The target is a helix-two turn-helix domain protein of the integration host factor-like type, from Micrococcales.

Target sequence: MSLPALTAEQRQDAARAAVEARLRRAEVKQAVSEGRMSIGEVLAVARTDEAVAKLRVTTLLECLPGIGPVRAGRLVDELGIAPSRRLRGLGVHQSERLARRCAEGVR

The starting binder is a 69-residue minibinder with three helices: SIEDEIDKYLYIASHLLKKYPDLPKKASRRARRLIRIVYRGDGLSEEELREKAKEAATIAMEALAAQNQ

In silico complex, binder last:
Amino acid sequence: MSLPALTAEQRQDAARAAVEARLRRAEVKQAVSEGRMSIGEVLAVARTDEAVAKLRVTTLLECLPGIGPVRAGRLVDELGIAPSRRLRGLGVHQSERLARRCAEGVR
Amino acid sequence: SIEDEIDKYLYIASHLLKKYPDLPKKASRRARRLIRIVYRGDGLSEEELREKAKEAATIAMEALAAQNQ
């Protein structure tokens, strides 16, 4: 069954929120790519930031210099993280290992 | 893209559950469980994740529509 119809106000609110969420994720991705935020800092923000919480782990890792999809995939596999895992879906130990592994340098 | 659809459905479901905390408990619990499944992503294809996210959004929207009647 298709989704029920949203009211015009609900559509407008959702569209505005989606734009805001995309801008927020873009800010965070840019900060990581420029070295202004660590992976650990992003993981901490994701605890309370709904836009950041929905980011895929692999998408975040691809923001690191020199890390493409293949390297990001190998890293999550090394850490036992599902390939489609989103930030809020990480267990506490996975989150700690990911932050530590990225702080040591992904070479 | 499938990823954009998943993100949209997750947003709709999460937003409605947060904005309307008085939705029926059974519907809210089911929708939240589906959201957690999508966040974890264990052993599911992109298409399966989309269907889970869509189902979560559908449950929340249908619960809201029924409550407003």

The site runs from the target's N-terminal tail along the helix bearing Asp13 and Arg25, past Lys54 and Arg56, to the segment from Ala82 to Gly89. All structures and binding changes here are computed predictions, not measurements. Each mutant is built from, and compared with, the best design so far, called the reference.

Q: Binder Tyr9 rests against target Leu3, while binder Arg40 lies against target Arg85, despite their like charges, and shares a backbone hydrogen bond with it. What does p.Tyr9Glu/p.Arg40Ile do?

A: Predicted affinity is far lower. Ile40 keeps the bond and the packing, but Glu9 finds no lasting partner. Losing a ring against leucine may matter, though either replacement could be responsible.

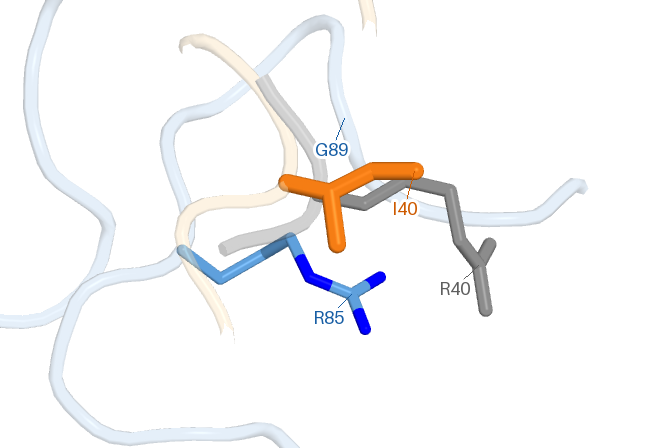
Close-up of p.Arg40Ile with target Arg85 and Gly89, showing the old side chain in gray, the new one in orange and target residues in blue. These views use one predicted model apiece and draw its polar contacts as dashes; a bond that most other predictions lack is treated as absent in the text.

Q: Met61, in the binder's third helix, nestles against target Leu3 and Leu6. How does p.Met61Tyr fare?

A: It is expected to hurt. Tyr61 keeps those contacts and adds target Ala5, so lost contact is not the explanation. Flexible methionine may fit the tail better than a rigid ring.

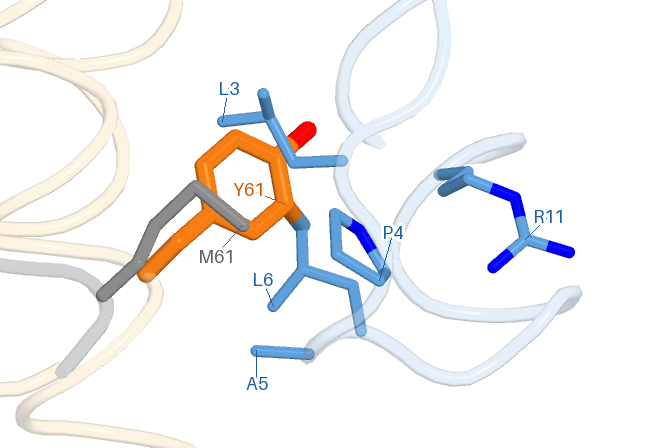
p.Met61Tyr with target Leu3, Pro4, Ala5, Leu6 and Arg11.

Q: Binder Tyr9 touches target Leu3, and Asp42, in a binder loop, forms a salt bridge with target Arg85. What follows from p.Tyr9Phe/p.Asp42Leu?

A: Predicted affinity drops sharply, and the binder can no longer be placed reliably. Leucine cannot form a salt bridge, a plausible cause, but Tyr9 loses its hydroxyl at the same time.

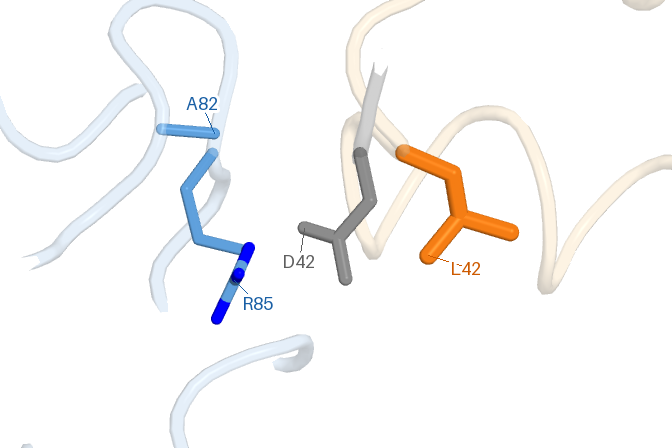
p.Asp42Leu with target Ala82 and Arg85.

Q: Leu44, in the same binder loop, only grazes target Ser84. What about p.Leu44Asn?

A: It is predicted to be harmful, though with some doubt. Asn44 makes no persistent target contact, and so small a change at the interface explains little.

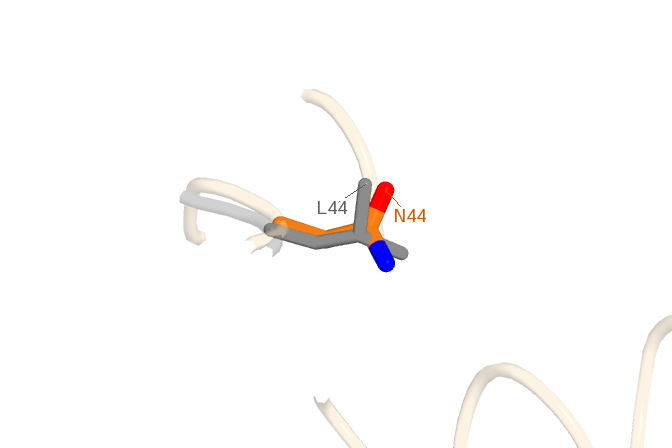
p.Leu44Asn, with no target residue near enough to draw.

Q: Leu10, in the binder's first helix, sits against target Lys54 and Arg86, and binder Glu62 brushes target Met1. What does p.Leu10Thr/p.Glu62Thr bring?

A: The pair is expected to hurt badly, and the binder's position becomes uncertain. Threonine may be too short to cover the hydrocarbon stems of Lys54 and Arg86. It also suits helices poorly, which could matter at either position.

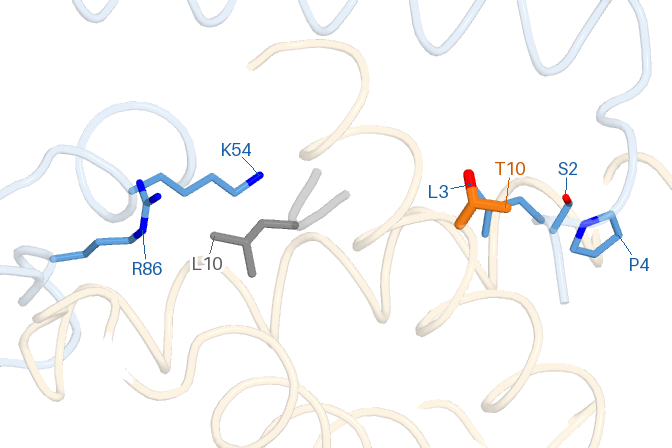
p.Leu10Thr, laid onto the reference pose, with target Lys54 and Arg86.

Q: Binder Ile6 lightly touches target Arg56 and Arg86, and binder Ile12 has no regular target partner. What happens with p.Ile6Leu/p.Ile12Leu?

A: Predicted affinity is higher, and this mutant becomes the reference. Leu6 keeps the same light contacts, and Leu12 just reaches target Ala14. These hardly explain the gain; leucine's greater preference for helices may contribute at either position.

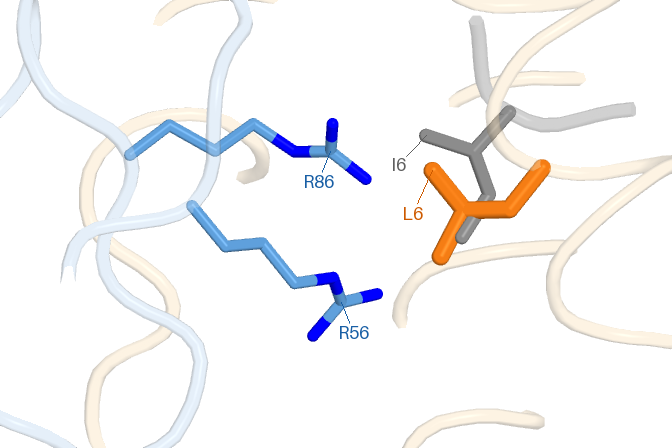
p.Ile6Leu with target Arg56 and Arg86.

Q: Binder Arg40 still lies beside the like-charged target Arg85. What is the effect of p.Arg40Glu?

A: It is predicted to be very harmful. Glu40 keeps the backbone bond and packing but forms no salt bridge with Arg85. Binder Asp7 trades target Arg86 for Arg25, and binder Glu46 loses its hydrogen bond to target Ser84. Another acid near the binder's Asp42 may unsettle this region.

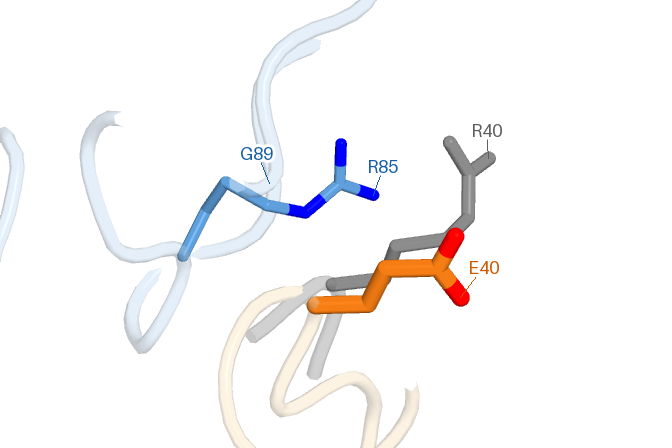
p.Arg40Glu with target Arg85 and Gly89.

Q: Binder Arg40 contacts target Arg85, and Leu49, in the binder's third helix, skims target Ser84. How does p.Arg40Glu/p.Leu49His compare with the reference?

A: Predicted affinity is lower. His49 has no stable target contact, and binder Glu46 again loses Ser84. The drop is smaller than with Glu40 alone, for reasons the contacts leave unclear.

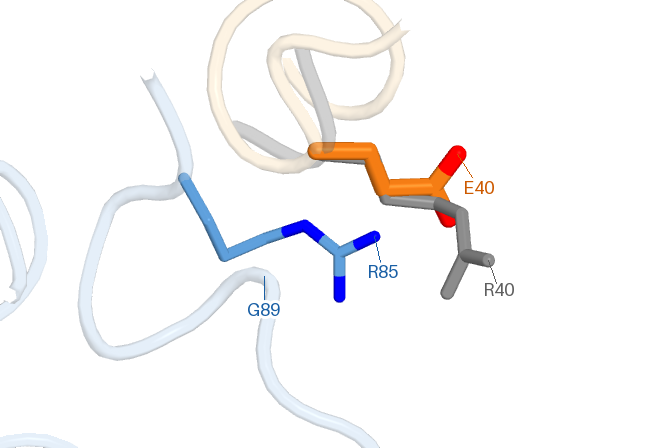
p.Arg40Glu in the double mutant, with target Arg85 and Gly89.

Q: Tyr11, in the binder's first helix, lies against target Ala17, Ala18 and Lys54 and hydrogen-bonds to the Ala17 backbone. What does p.Tyr11Asp do?

A: It is predicted to be helpful and is carried forward. Asp11 forms salt bridges with target Arg25 and Lys54. Binder Ser14 now hydrogen-bonds to Lys54, while binder His15 and Leu64 settle against target Ala17 and Leu6, respectively. A small acid probably suits these basic neighbors and lets the helices approach more closely.

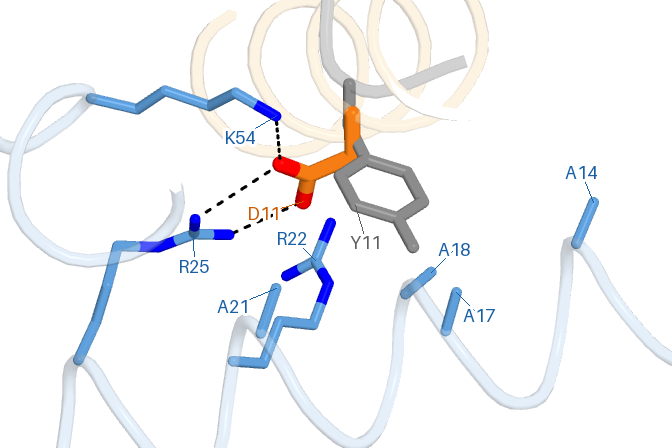
p.Tyr11Asp with target Ala17, Ala18, Arg25 and Lys54.

Q: Binder Asp42 pairs with target Arg85. What comes of p.Asp42Glu?

A: It is predicted to be harmless, with no clear gain, so the reference stands. Glu42 keeps the salt bridge and touches target Ala82, while binder Met61 loses target Pro4. Either length of acid seems to serve.

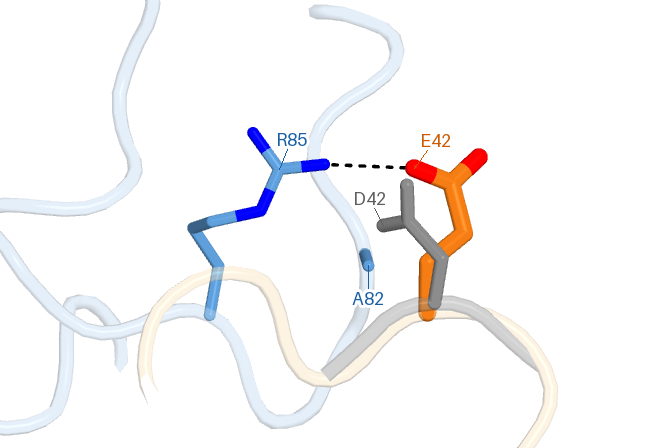
p.Asp42Glu with target Ala82 and Arg85.

Q: Binder Leu6 grazes target Arg56 and Arg86. Tyr39, in the binder's second helix, leans on target Lys54, Arg86 and Arg88, with a backbone-to-backbone hydrogen bond to Arg86. How does p.Leu6Ile/p.Tyr39Asp fare?

A: Predicted affinity rises, making this the new reference. Ile6 touches what Leu6 did. Asp39 retains the backbone bond and the Arg88 contact, though binder Asp11 loses its bridge to Lys54. Negative charge may suit this basic patch, but neither replacement is tested alone.

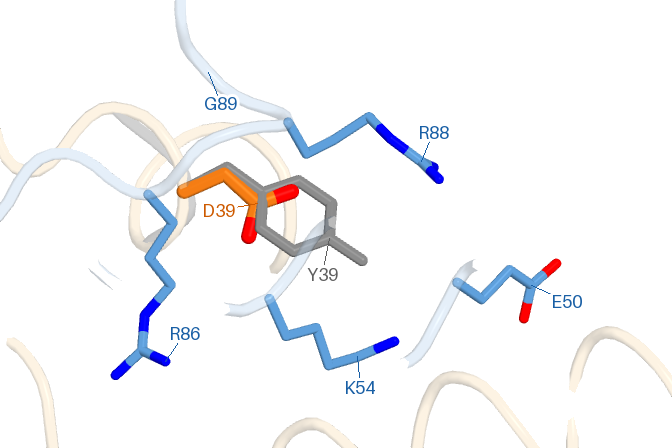
p.Tyr39Asp with target Lys54, Arg86 and Arg88.

Q: Binder Arg40 adjoins target Arg85, and Leu64, in the binder's third helix, fits against target Leu6 and Gln10. What about p.Arg40Gln/p.Leu64Phe?

A: This mutant is expected to hurt greatly. Both new residues keep their partners and salt bridges appear elsewhere, but binder Asn68 loses its hydrogen bonds to target Gln10 and the Ala5 backbone. Bulky Phe64 may push the helix end away, although Gln40 could share the blame.

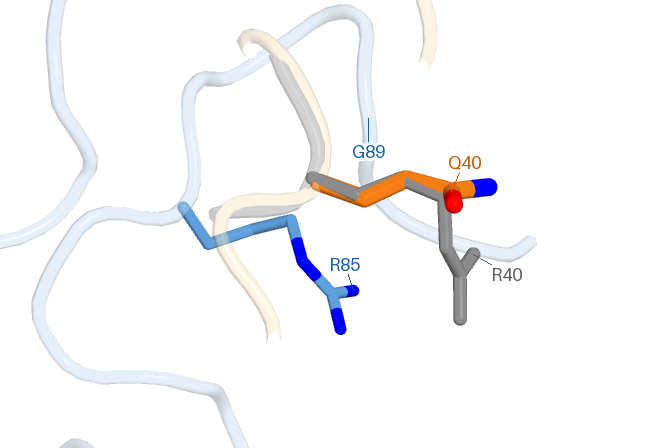
p.Arg40Gln with target Arg85 and Gly89.

Q: Binder Asp39 contacts target Arg86 and Arg88, and binder Met61 touches target Leu6. What does p.Asp39Tyr/p.Met61Tyr give?

A: Predicted affinity is about the same, and the reference stays. Tyr39 regains its former packing, Tyr61 keeps Leu6, and binder Asp11 recovers its bridge to target Lys54. Asp39 thus looks dispensable here, and the earlier cost of Tyr61 may depend on its surroundings.

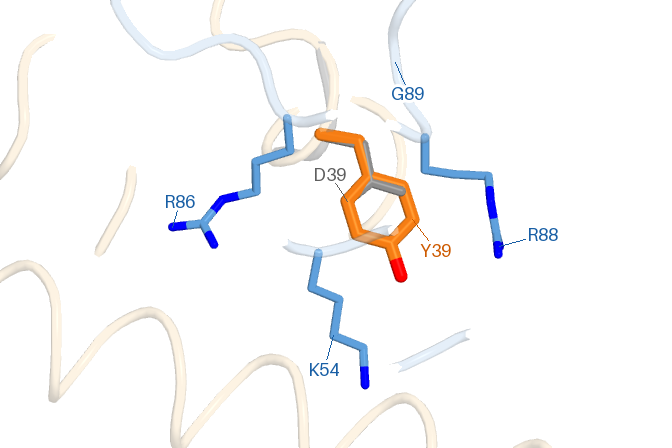
p.Asp39Tyr with target Lys54, Arg86 and Arg88.

Q: Binder Ile6 makes only slight contact with target Arg56 and Arg86. What follows from p.Ile6Tyr?

A: It is predicted to be harmful, even though Tyr6 hydrogen-bonds to Arg56. The ring may be too large for a spot that accepts isoleucine or leucine.

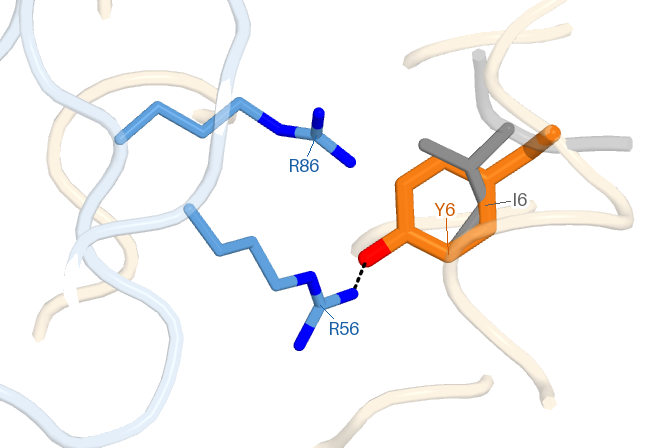
p.Ile6Tyr with target Arg56 and Arg86.

Q: Binder Lys18 brushes target Glu50, and binder Arg40 rests on target Arg85. What happens with p.Lys18Arg/p.Arg40Ala?

A: The pair is predicted to be harmless but no better, and is not kept. Arg18 still brushes Glu50, while Ala40 gives up the packing and keeps the backbone bond. The long, positive side chain at position 40 therefore seems unnecessary, at least alongside Arg18.

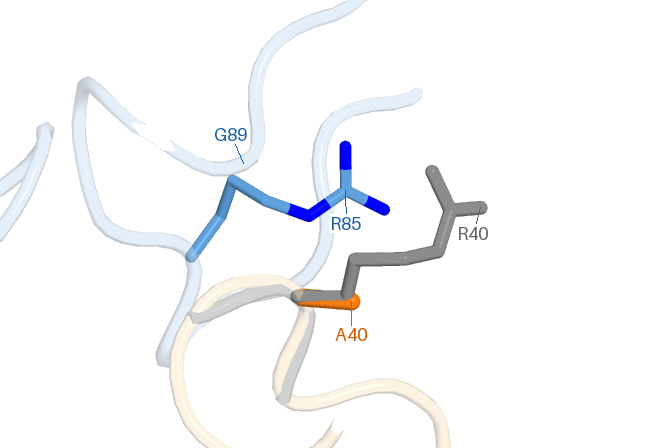
p.Arg40Ala with target Arg85 and Gly89.

Q: Binder Leu10 lies against target Lys54 and Arg86. How does p.Leu10Phe do?

A: Predicted affinity is lower. Phe10 keeps both contacts and adds a backbone hydrogen bond with Lys54, which also regains its bridge to binder Asp11. The contacts do not explain the loss; leucine's shape may simply fit better.

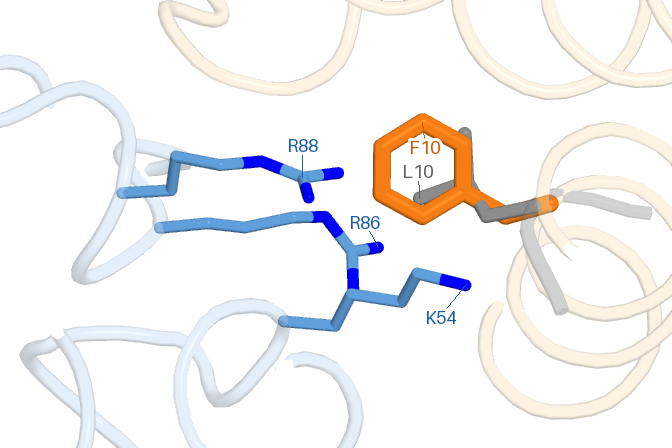
p.Leu10Phe with target Lys54, Arg86 and Arg88.

Q: Binder Glu3 forms a salt bridge with target Arg56 and a hydrogen bond with target Thr59, while binder Leu64 meets target Leu6 and Gln10. What does p.Glu3Met/p.Leu64Asp do?

A: It is expected to hurt. Met3 only rests against Arg56, and Asp64 hydrogen-bonds to Gln10 but leaves Leu6. Binder Glu46 also loses target Arg56 and Ser84. Lost charge pairing and lost hydrophobic contact are both plausible causes.

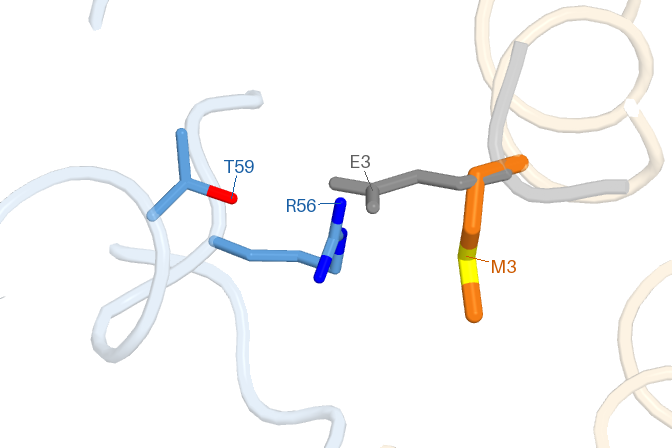
p.Glu3Met with target Arg56 and Thr59.

The best design overall carries p.Tyr11Asp/p.Ile12Leu/p.Tyr39Asp, with position 6 back at isoleucine. Its modelled interface is confident, and its predicted affinity is far higher than that of the starting binder.

Final sequence: SIEDEIDKYLDLASHLLKKYPDLPKKASRRARRLIRIVDRGDGLSEEELREKAKEAATIAMEALAAQNQ

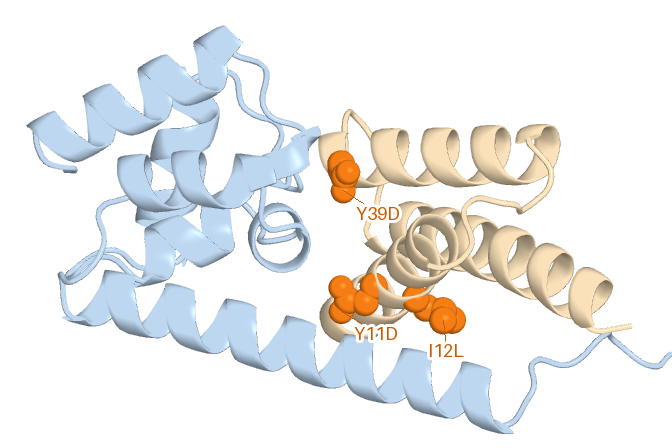
The whole final complex, with the target pale blue, the binder pale orange and side chains that differ from the start as orange spheres.

For this target, the predictions favor binder acids facing basic residues: Glu3 and Glu46 at target Arg56, Asp7 at Arg86, Asp11 at Arg25, and Asp or Glu at position 42 for Arg85. Of these, Asp11 has the most direct support. Binder positions 39 and 40 supply backbone hydrogen bonds to target Arg86 and Arg85, with Asp or Tyr acceptable at 39 and Arg, or perhaps Ala, at 40.

They also favor medium-sized nonpolar side chains: Leu10 against target Lys54 and Arg86, Ile or Leu at binder position 6, and Met61 and Leu64 against target Leu6. Binder Ser14, His15, Lys19 and Asn68 add polar contacts. The predictions argue against Glu at 40, Tyr at 6 and Phe at 10 and, less firmly, against replacing Tyr9 or Leu64 or removing the acids at 3 and 42. An extra hydrogen bond or an opposite charge is not, by itself, enough to raise predicted affinity.